# Nanobody variants against a bacterial fructose phosphotransferase

The nanobody covers a mostly helical surface of bacterial protein-N(pi)-phosphohistidine--D-fructose phosphotransferase, together with neighbouring loops and a little strand. This surface mixes hydrophobic side chains with acidic and basic ones. Every structure here, and every gain, loss or lack of change, is computed rather than measured.

Target sequence: MNILAITACPTGIAHTYMAAEQLERTGKQLGHTIKVETQGAMGLENRLTEEDIAHADALILAADIAVEGRDRFAALTRVVEVPVQAAIRNPAEIFARLEA

Starting nanobody: QVQLVESGGGMVQPGGSLRLSCAASGFTFSKYLMAWVRRAPGKGPEWVSTIGGIMLTLYYADSVKGRFTISRDNAKNTLYLQMNSLKPEDTALYYCARLDFEVDDQHVTVIIYWGQGTQVTVSS

Modelled complex:
């Protein structure tokens, strides 16, 4: 699947980037194409483009705060929302929920 | 056993350039998310740039975007920061960091390993 994700954590600088790394690692291991936008202490990075969204099959929201620009994804129906720590702790379960 | 040794700091004039290096040992370098963090006099730590281990995804603070470039050479176990168009506000002690985590009873704790830092001073 072509999977997009957003990671966002207001309190832990490292949590945002660690969650992104774990989702990228696990998504690749499971044979997915994955792109992760981070909304953390260094600002918004690796922004999901309109082209990315148009080709996406699914979305993971790994966020402890409201995701900026959530309306960009209004057409996507396959969405899983989890706390940031869940993406660090057990990313494989998140992908399993998307594939169900 | 984790060792991170920064080098390449020094004094430069505004507009100058420096390249920082971080020699890593005691772990499988390519597996880990790495970062540069700086601490200016009288200030707390500021995250400058982060580079992923697997997909090599790059992250930059807005204050350095377009001027700094993070990279890694996994064959040499070395992290780099190319700093161009340096400004007086870039003056700081620059640390190399390895990000890791532990899970204990479903609780995630982020673990950061730090080097000793290398001083960068930008003044006319």

Residues are numbered sequentially along each chain, not by an antibody scheme. CDR1, CDR2 and CDR3 are the binder's variable loops. Each variant is made from the best design so far and compared with it.

## V110E

With V110E in CDR3, the nanobody is predicted to bind more tightly. Binder Val110 rests against target His15, whereas the glutamate lies against Gly12 and Ala14 and hydrogen-bonds to the backbone of Ile13, Ala14 and His15. A target helix begins here, and the exposed NH groups at a helix's start probably suit a carboxylate. The mutation is carried forward.

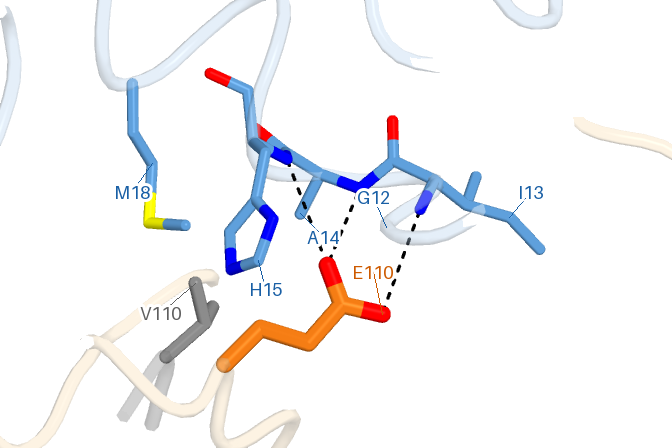
V110E beside target Gly12 to His15, with the old side chain in gray, the new one in orange and target residues in blue. In every panel, a dashed line is a polar contact in that particular model; some don't hold up in repeat predictions, and the text doesn't count them.

## L33R + T57K

L33R + T57K ranks far lower. Beforehand, Leu33 in CDR1 packs against target Tyr17 and Glu21, and Thr57 in CDR2 hydrogen-bonds to target Glu24. The variant cannot be placed reliably on the target. Long basic side chains may fit poorly despite the nearby acids, but the two mutations cannot be judged separately.

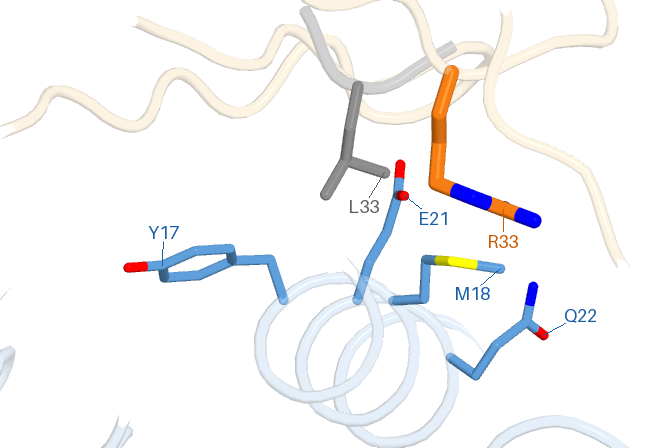
L33R with target Tyr17, Met18, Glu21 and Gln22.

## L99R

Predicted binding is much weaker with L99R in CDR3. The leucine contacts target Ala14, and no dependable model of the complex emerges with arginine. A long, charged side chain is plausibly a poor partner for this small nonpolar spot.

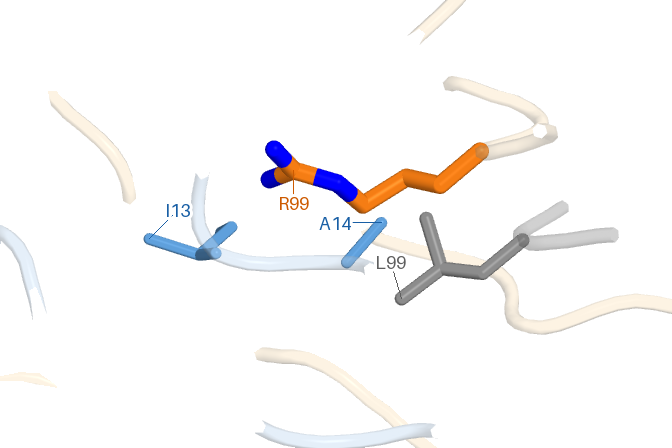
L99R near target Ile13 and Ala14.

## Y59T

Y59T, in CDR2, ranks far below the best design so far. Binder Tyr59 spreads across target Tyr17, Thr38, Met42 and Glu45. Threonine keeps a hydroxyl but is probably too short to cover what the ring does, although its contacts are unknown because the binding geometry is uncertain.

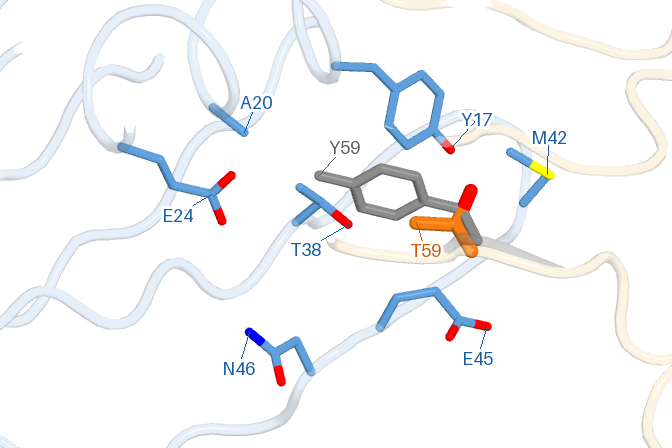
Y59T among target Tyr17, Thr38, Met42 and Glu45.

## E110H

The E110H variant is predicted to bind far more weakly. It removes the binder carboxylate that bonds to the target backbone from Ile13 to His15, and yields no trustworthy bound structure. Histidine is polar too, but its ring lacks the negative charge that appears to suit this helix end.

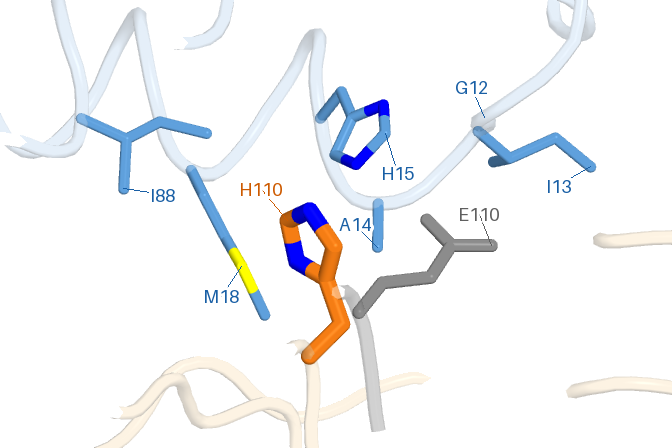
E110H with target Gly12, Ile13, Ala14 and His15.

## M55F + H107G

Together, M55F + H107G rank much lower. Met55 in CDR2 lies along target Glu21, Glu24 and Arg25, while His107 in CDR3 only grazes target Gln85. The new contacts cannot be modelled with confidence. A rigid ring might fit badly against the helix, or glycine might loosen CDR3, and either could account for the loss.

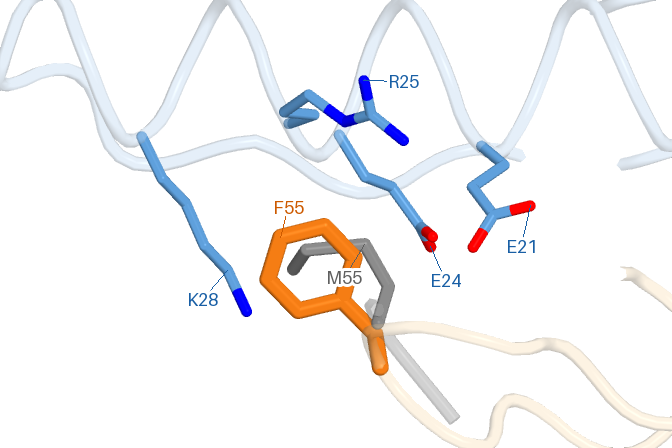
M55F beside target Glu21, Glu24, Arg25 and Lys28.

## L99W

L99W sharply weakens predicted binding. As with arginine, replacing the leucine next to target Ala14 leaves the nanobody without a reliable placement. Tryptophan is hydrophobic and uncharged, so the two results together suggest that space is limited at binder position 99.

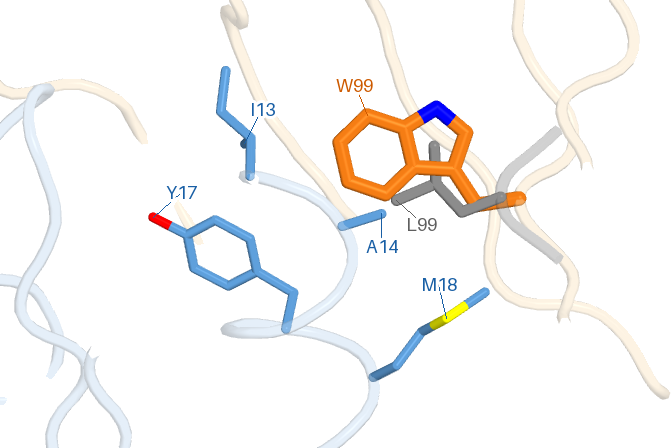
L99W with target Ile13, Ala14, Tyr17 and Met18.

## T50I

The CDR2 mutation T50I ranks higher. Threonine makes only marginal contact with target Met42, while isoleucine packs against both Met42 and Tyr17. Exchanging a hydroxyl for a larger nonpolar group likely gives a better match to these hydrophobic neighbours. The best design so far now carries V110E + T50I.

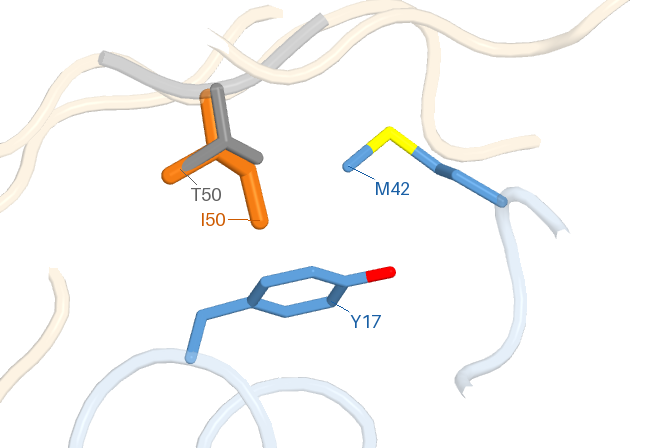
T50I next to target Tyr17 and Met42.

## Q106D + E110V

With Q106D + E110V in CDR3, binding is expected to be far weaker. Binder residue 106 keeps its backbone hydrogen bond to target Arg89. Val110 touches target Ala14 and Met18 but cannot make the glutamate's bond to the His15 backbone. Contacts also shift elsewhere, with binder Trp47 and Ile50 both losing target Met42. The earlier V110E result points to the reversal as a likely cause, though Q106D may contribute.

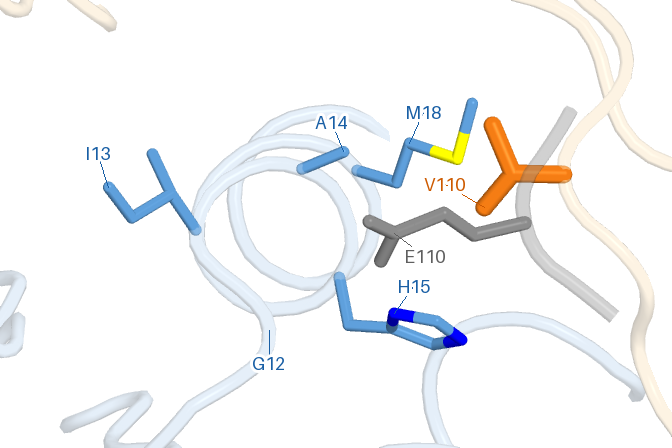
E110V with target Gly12 to His15 and Met18.

## G53Q + L56T

The CDR2 pair G53Q + L56T falls far down the ranking. Gln53 retains the backbone hydrogen bond to target Glu21, and Thr56 gives up a faint contact with that residue. Nearby, binder Ile54 loses its bond to Glu21 and its packing against target Arg25, and binder Met55 also loses Glu21. The loop seems to be displaced, but it is unclear which mutation moves it.

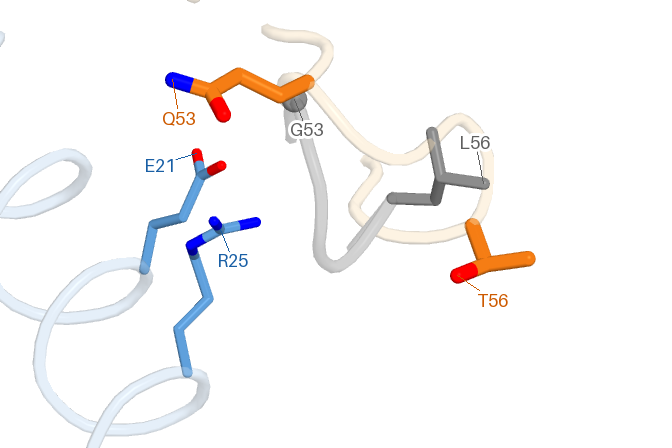
G53Q + L56T near target Glu21 and Arg25.

## D100S

D100S leaves the ranking essentially unchanged and is not kept. Aspartate and serine alike just brush target Met18, so the charge at this CDR3 position appears to matter little.

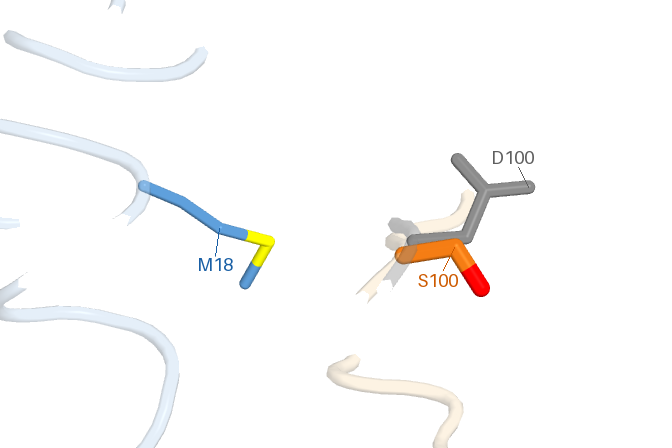
D100S beside target Met18.

## I54S

The I54S variant is predicted to bind about as tightly as the best design so far. The backbone hydrogen bond to target Glu21 persists, while packing against target Arg25 gives way to hydrogen bonds with Glu21 and Arg25. The polar contacts may simply offset the lost packing. The binder keeps Ile54.

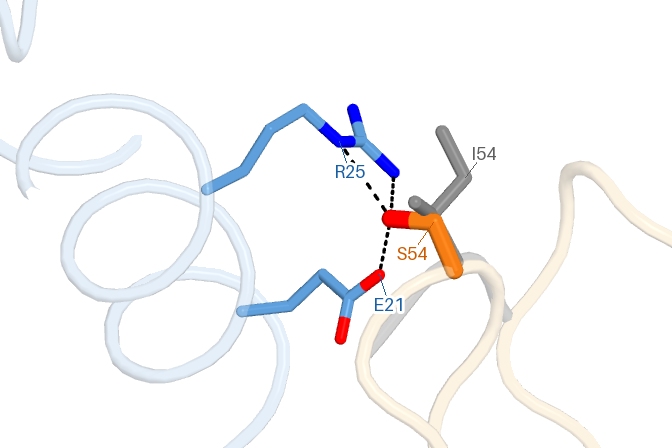
I54S with target Glu21 and Arg25.

## T57N + F101Y

Tighter binding is predicted for T57N + F101Y. Binder Asn57 hydrogen-bonds to target Glu24 as threonine does, and Tyr101 in CDR3 covers target Met18 and Ile88 as phenylalanine does. Binder Val103 loses contact with target Arg89. These contacts do not explain the gain, and neither mutation can be credited alone. Both are carried forward alongside V110E + T50I.

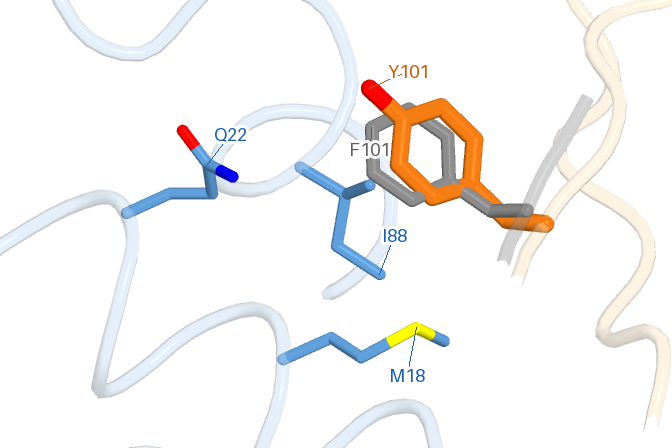
F101Y among target Met18, Gln22 and Ile88.

## L33N

L33N ranks much lower. Binder Leu33 sits against target Tyr17, Met18 and Glu21, and asparagine trades that packing for a hydrogen bond to Glu21. In CDR2, a backbone bond to Glu21 is lost at Gly53 and gained at Met55. The new polar contacts apparently cannot make up for the leucine's nonpolar surface.

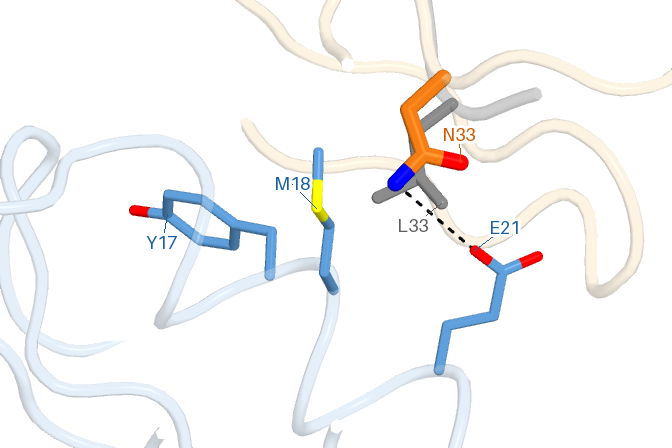
L33N beside target Tyr17, Met18 and Glu21.

## M55T

M55T makes no appreciable difference to predicted binding. Methionine stretches over target Glu21, Glu24, Arg25 and Lys28. Threonine reaches only the glutamates but adds backbone and side-chain hydrogen bonds to Glu21, which may compensate. Met55 stays in the binder.

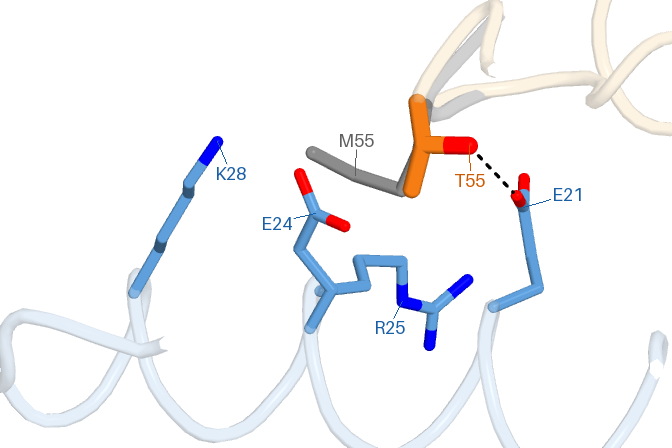
M55T with target Glu21, Glu24, Arg25 and Lys28.

## G52R

A nanobody carrying G52R is predicted to bind much more weakly. Gly52 in CDR2 is only lightly in contact with target Glu21, and the arginine variant has no well-defined position on the target. Although a salt bridge looks possible, there may be no room for a large side chain where the loop meets the helix.

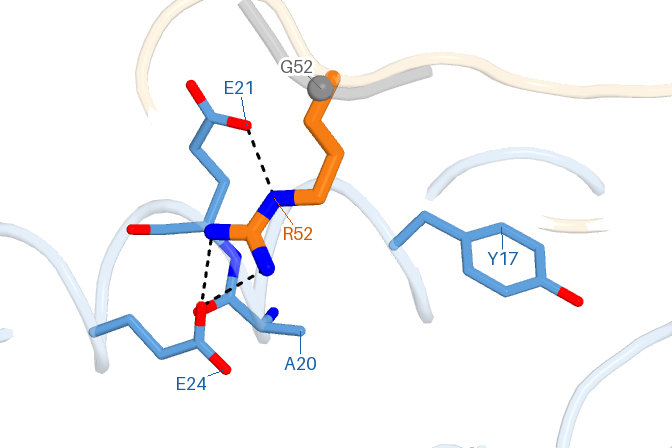
G52R near target Tyr17, Ala20, Glu21 and Glu24.

## I50T

I50T, which restores the starting residue, ranks far lower. Threonine still touches target Tyr17 but loses Met42. New contacts from binder Ala61 to target Met42 and from binder Glu110 to target His15 evidently do not make up the difference. Like T50I, this argues for hydrophobic packing at position 50.

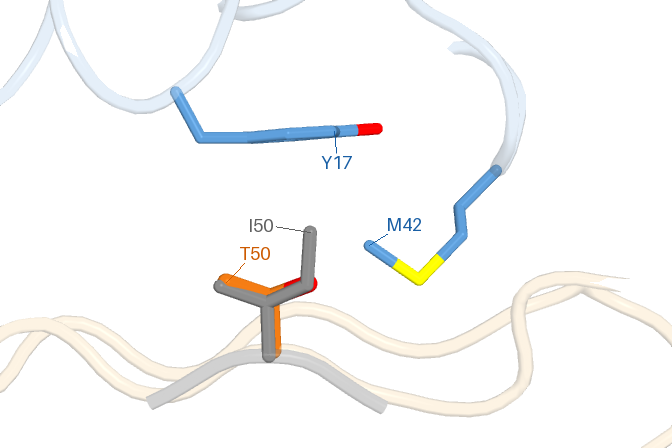
I50T with target Tyr17 and Met42.

## N57V

Modelled binding becomes far weaker with N57V. Valine cannot make the asparagine's hydrogen bond to target Glu24 and finds no lasting contact of its own. Binder Leu56 and Leu58 pick up contacts, but Ile50 loses target Met42 and Met55 loses target Glu21 and Glu24. Since threonine and asparagine both make the bond, a small polar side chain here probably helps seat CDR2.

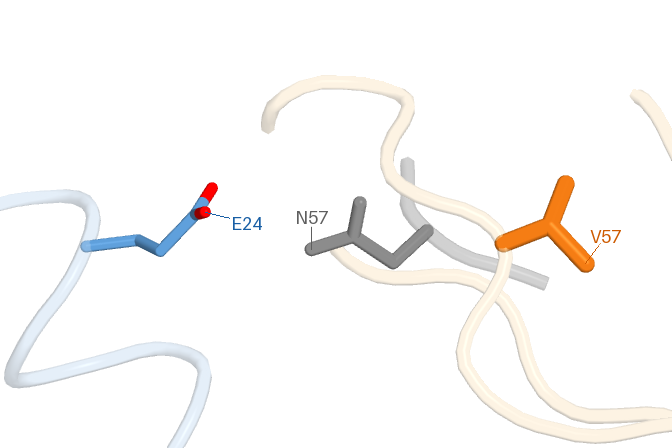
N57V beside target Glu24.

## K31L

K31L ranks about level with the best design so far and is not adopted. Both lysine and leucine have only a glancing contact with target Glu21, consistent with a peripheral role for this CDR1 side chain.

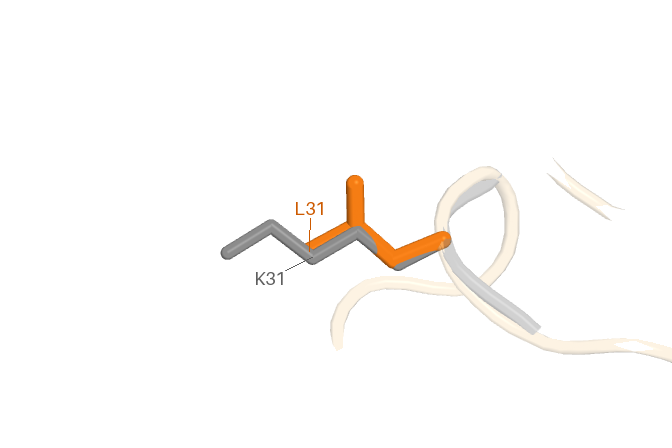
K31L, with no target residue close enough to be drawn.

## T50I + T57N + F101Y + V110E

The best design overall carries T50I + T57N + F101Y + V110E. It ranks far higher than the starting nanobody, and its interface is predicted with moderate confidence.

Final sequence: QVQLVESGGGMVQPGGSLRLSCAASGFTFSKYLMAWVRRAPGKGPEWVSIIGGIMLNLYYADSVKGRFTISRDNAKNTLYLQMNSLKPEDTALYYCARLDYEVDDQHVTEIIYWGQGTQVTVSS

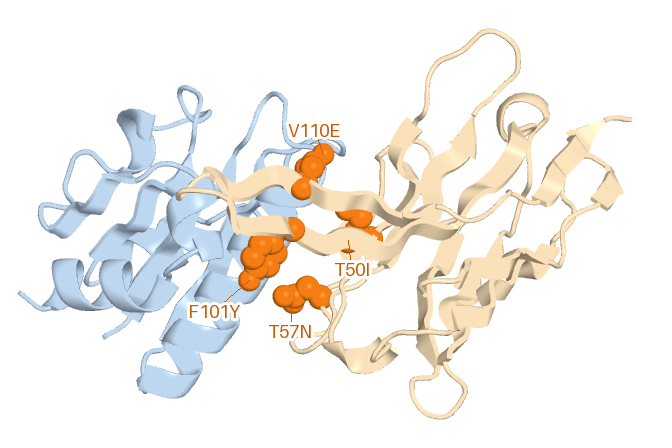
The whole final complex, with the target in pale blue, the binder in pale orange and side chains that differ from the start as orange spheres.

## What this target wants from a binder

The predictions favor glutamate at binder position 110, where it can bond to the target backbone from Ile13 to His15. They also favor well-fitted hydrophobic cover over target Ala14, Tyr17, Met18 and Met42: leucine at binder positions 33 and 99, isoleucine at 50 and a broad tyrosine ring at 59.

Along the target helix, the favored CDR2 keeps its backbone bonds to Glu21 and offers Glu24 a small, neutral hydrogen-bond donor from position 57. An aromatic ring at binder position 101 covers target Met18 and Ile88, though the preference for Asn57 and Tyr101 is established only as a pair. In the final model, binder residues 106 to 108 also hydrogen-bond to target His15, Gln85 and Arg89. Binder positions 31, 54, 55 and 100 each tolerate the single mutation tried, without gain.

The predictions argue against bulky replacements at binder positions 52 and 99, small polar residues at 33, 50 and 59, valine at 57, and loss of the carboxylate at 110. The target's glutamates are not reason enough to add positive charge, since every variant that introduces arginine or lysine ranks far lower.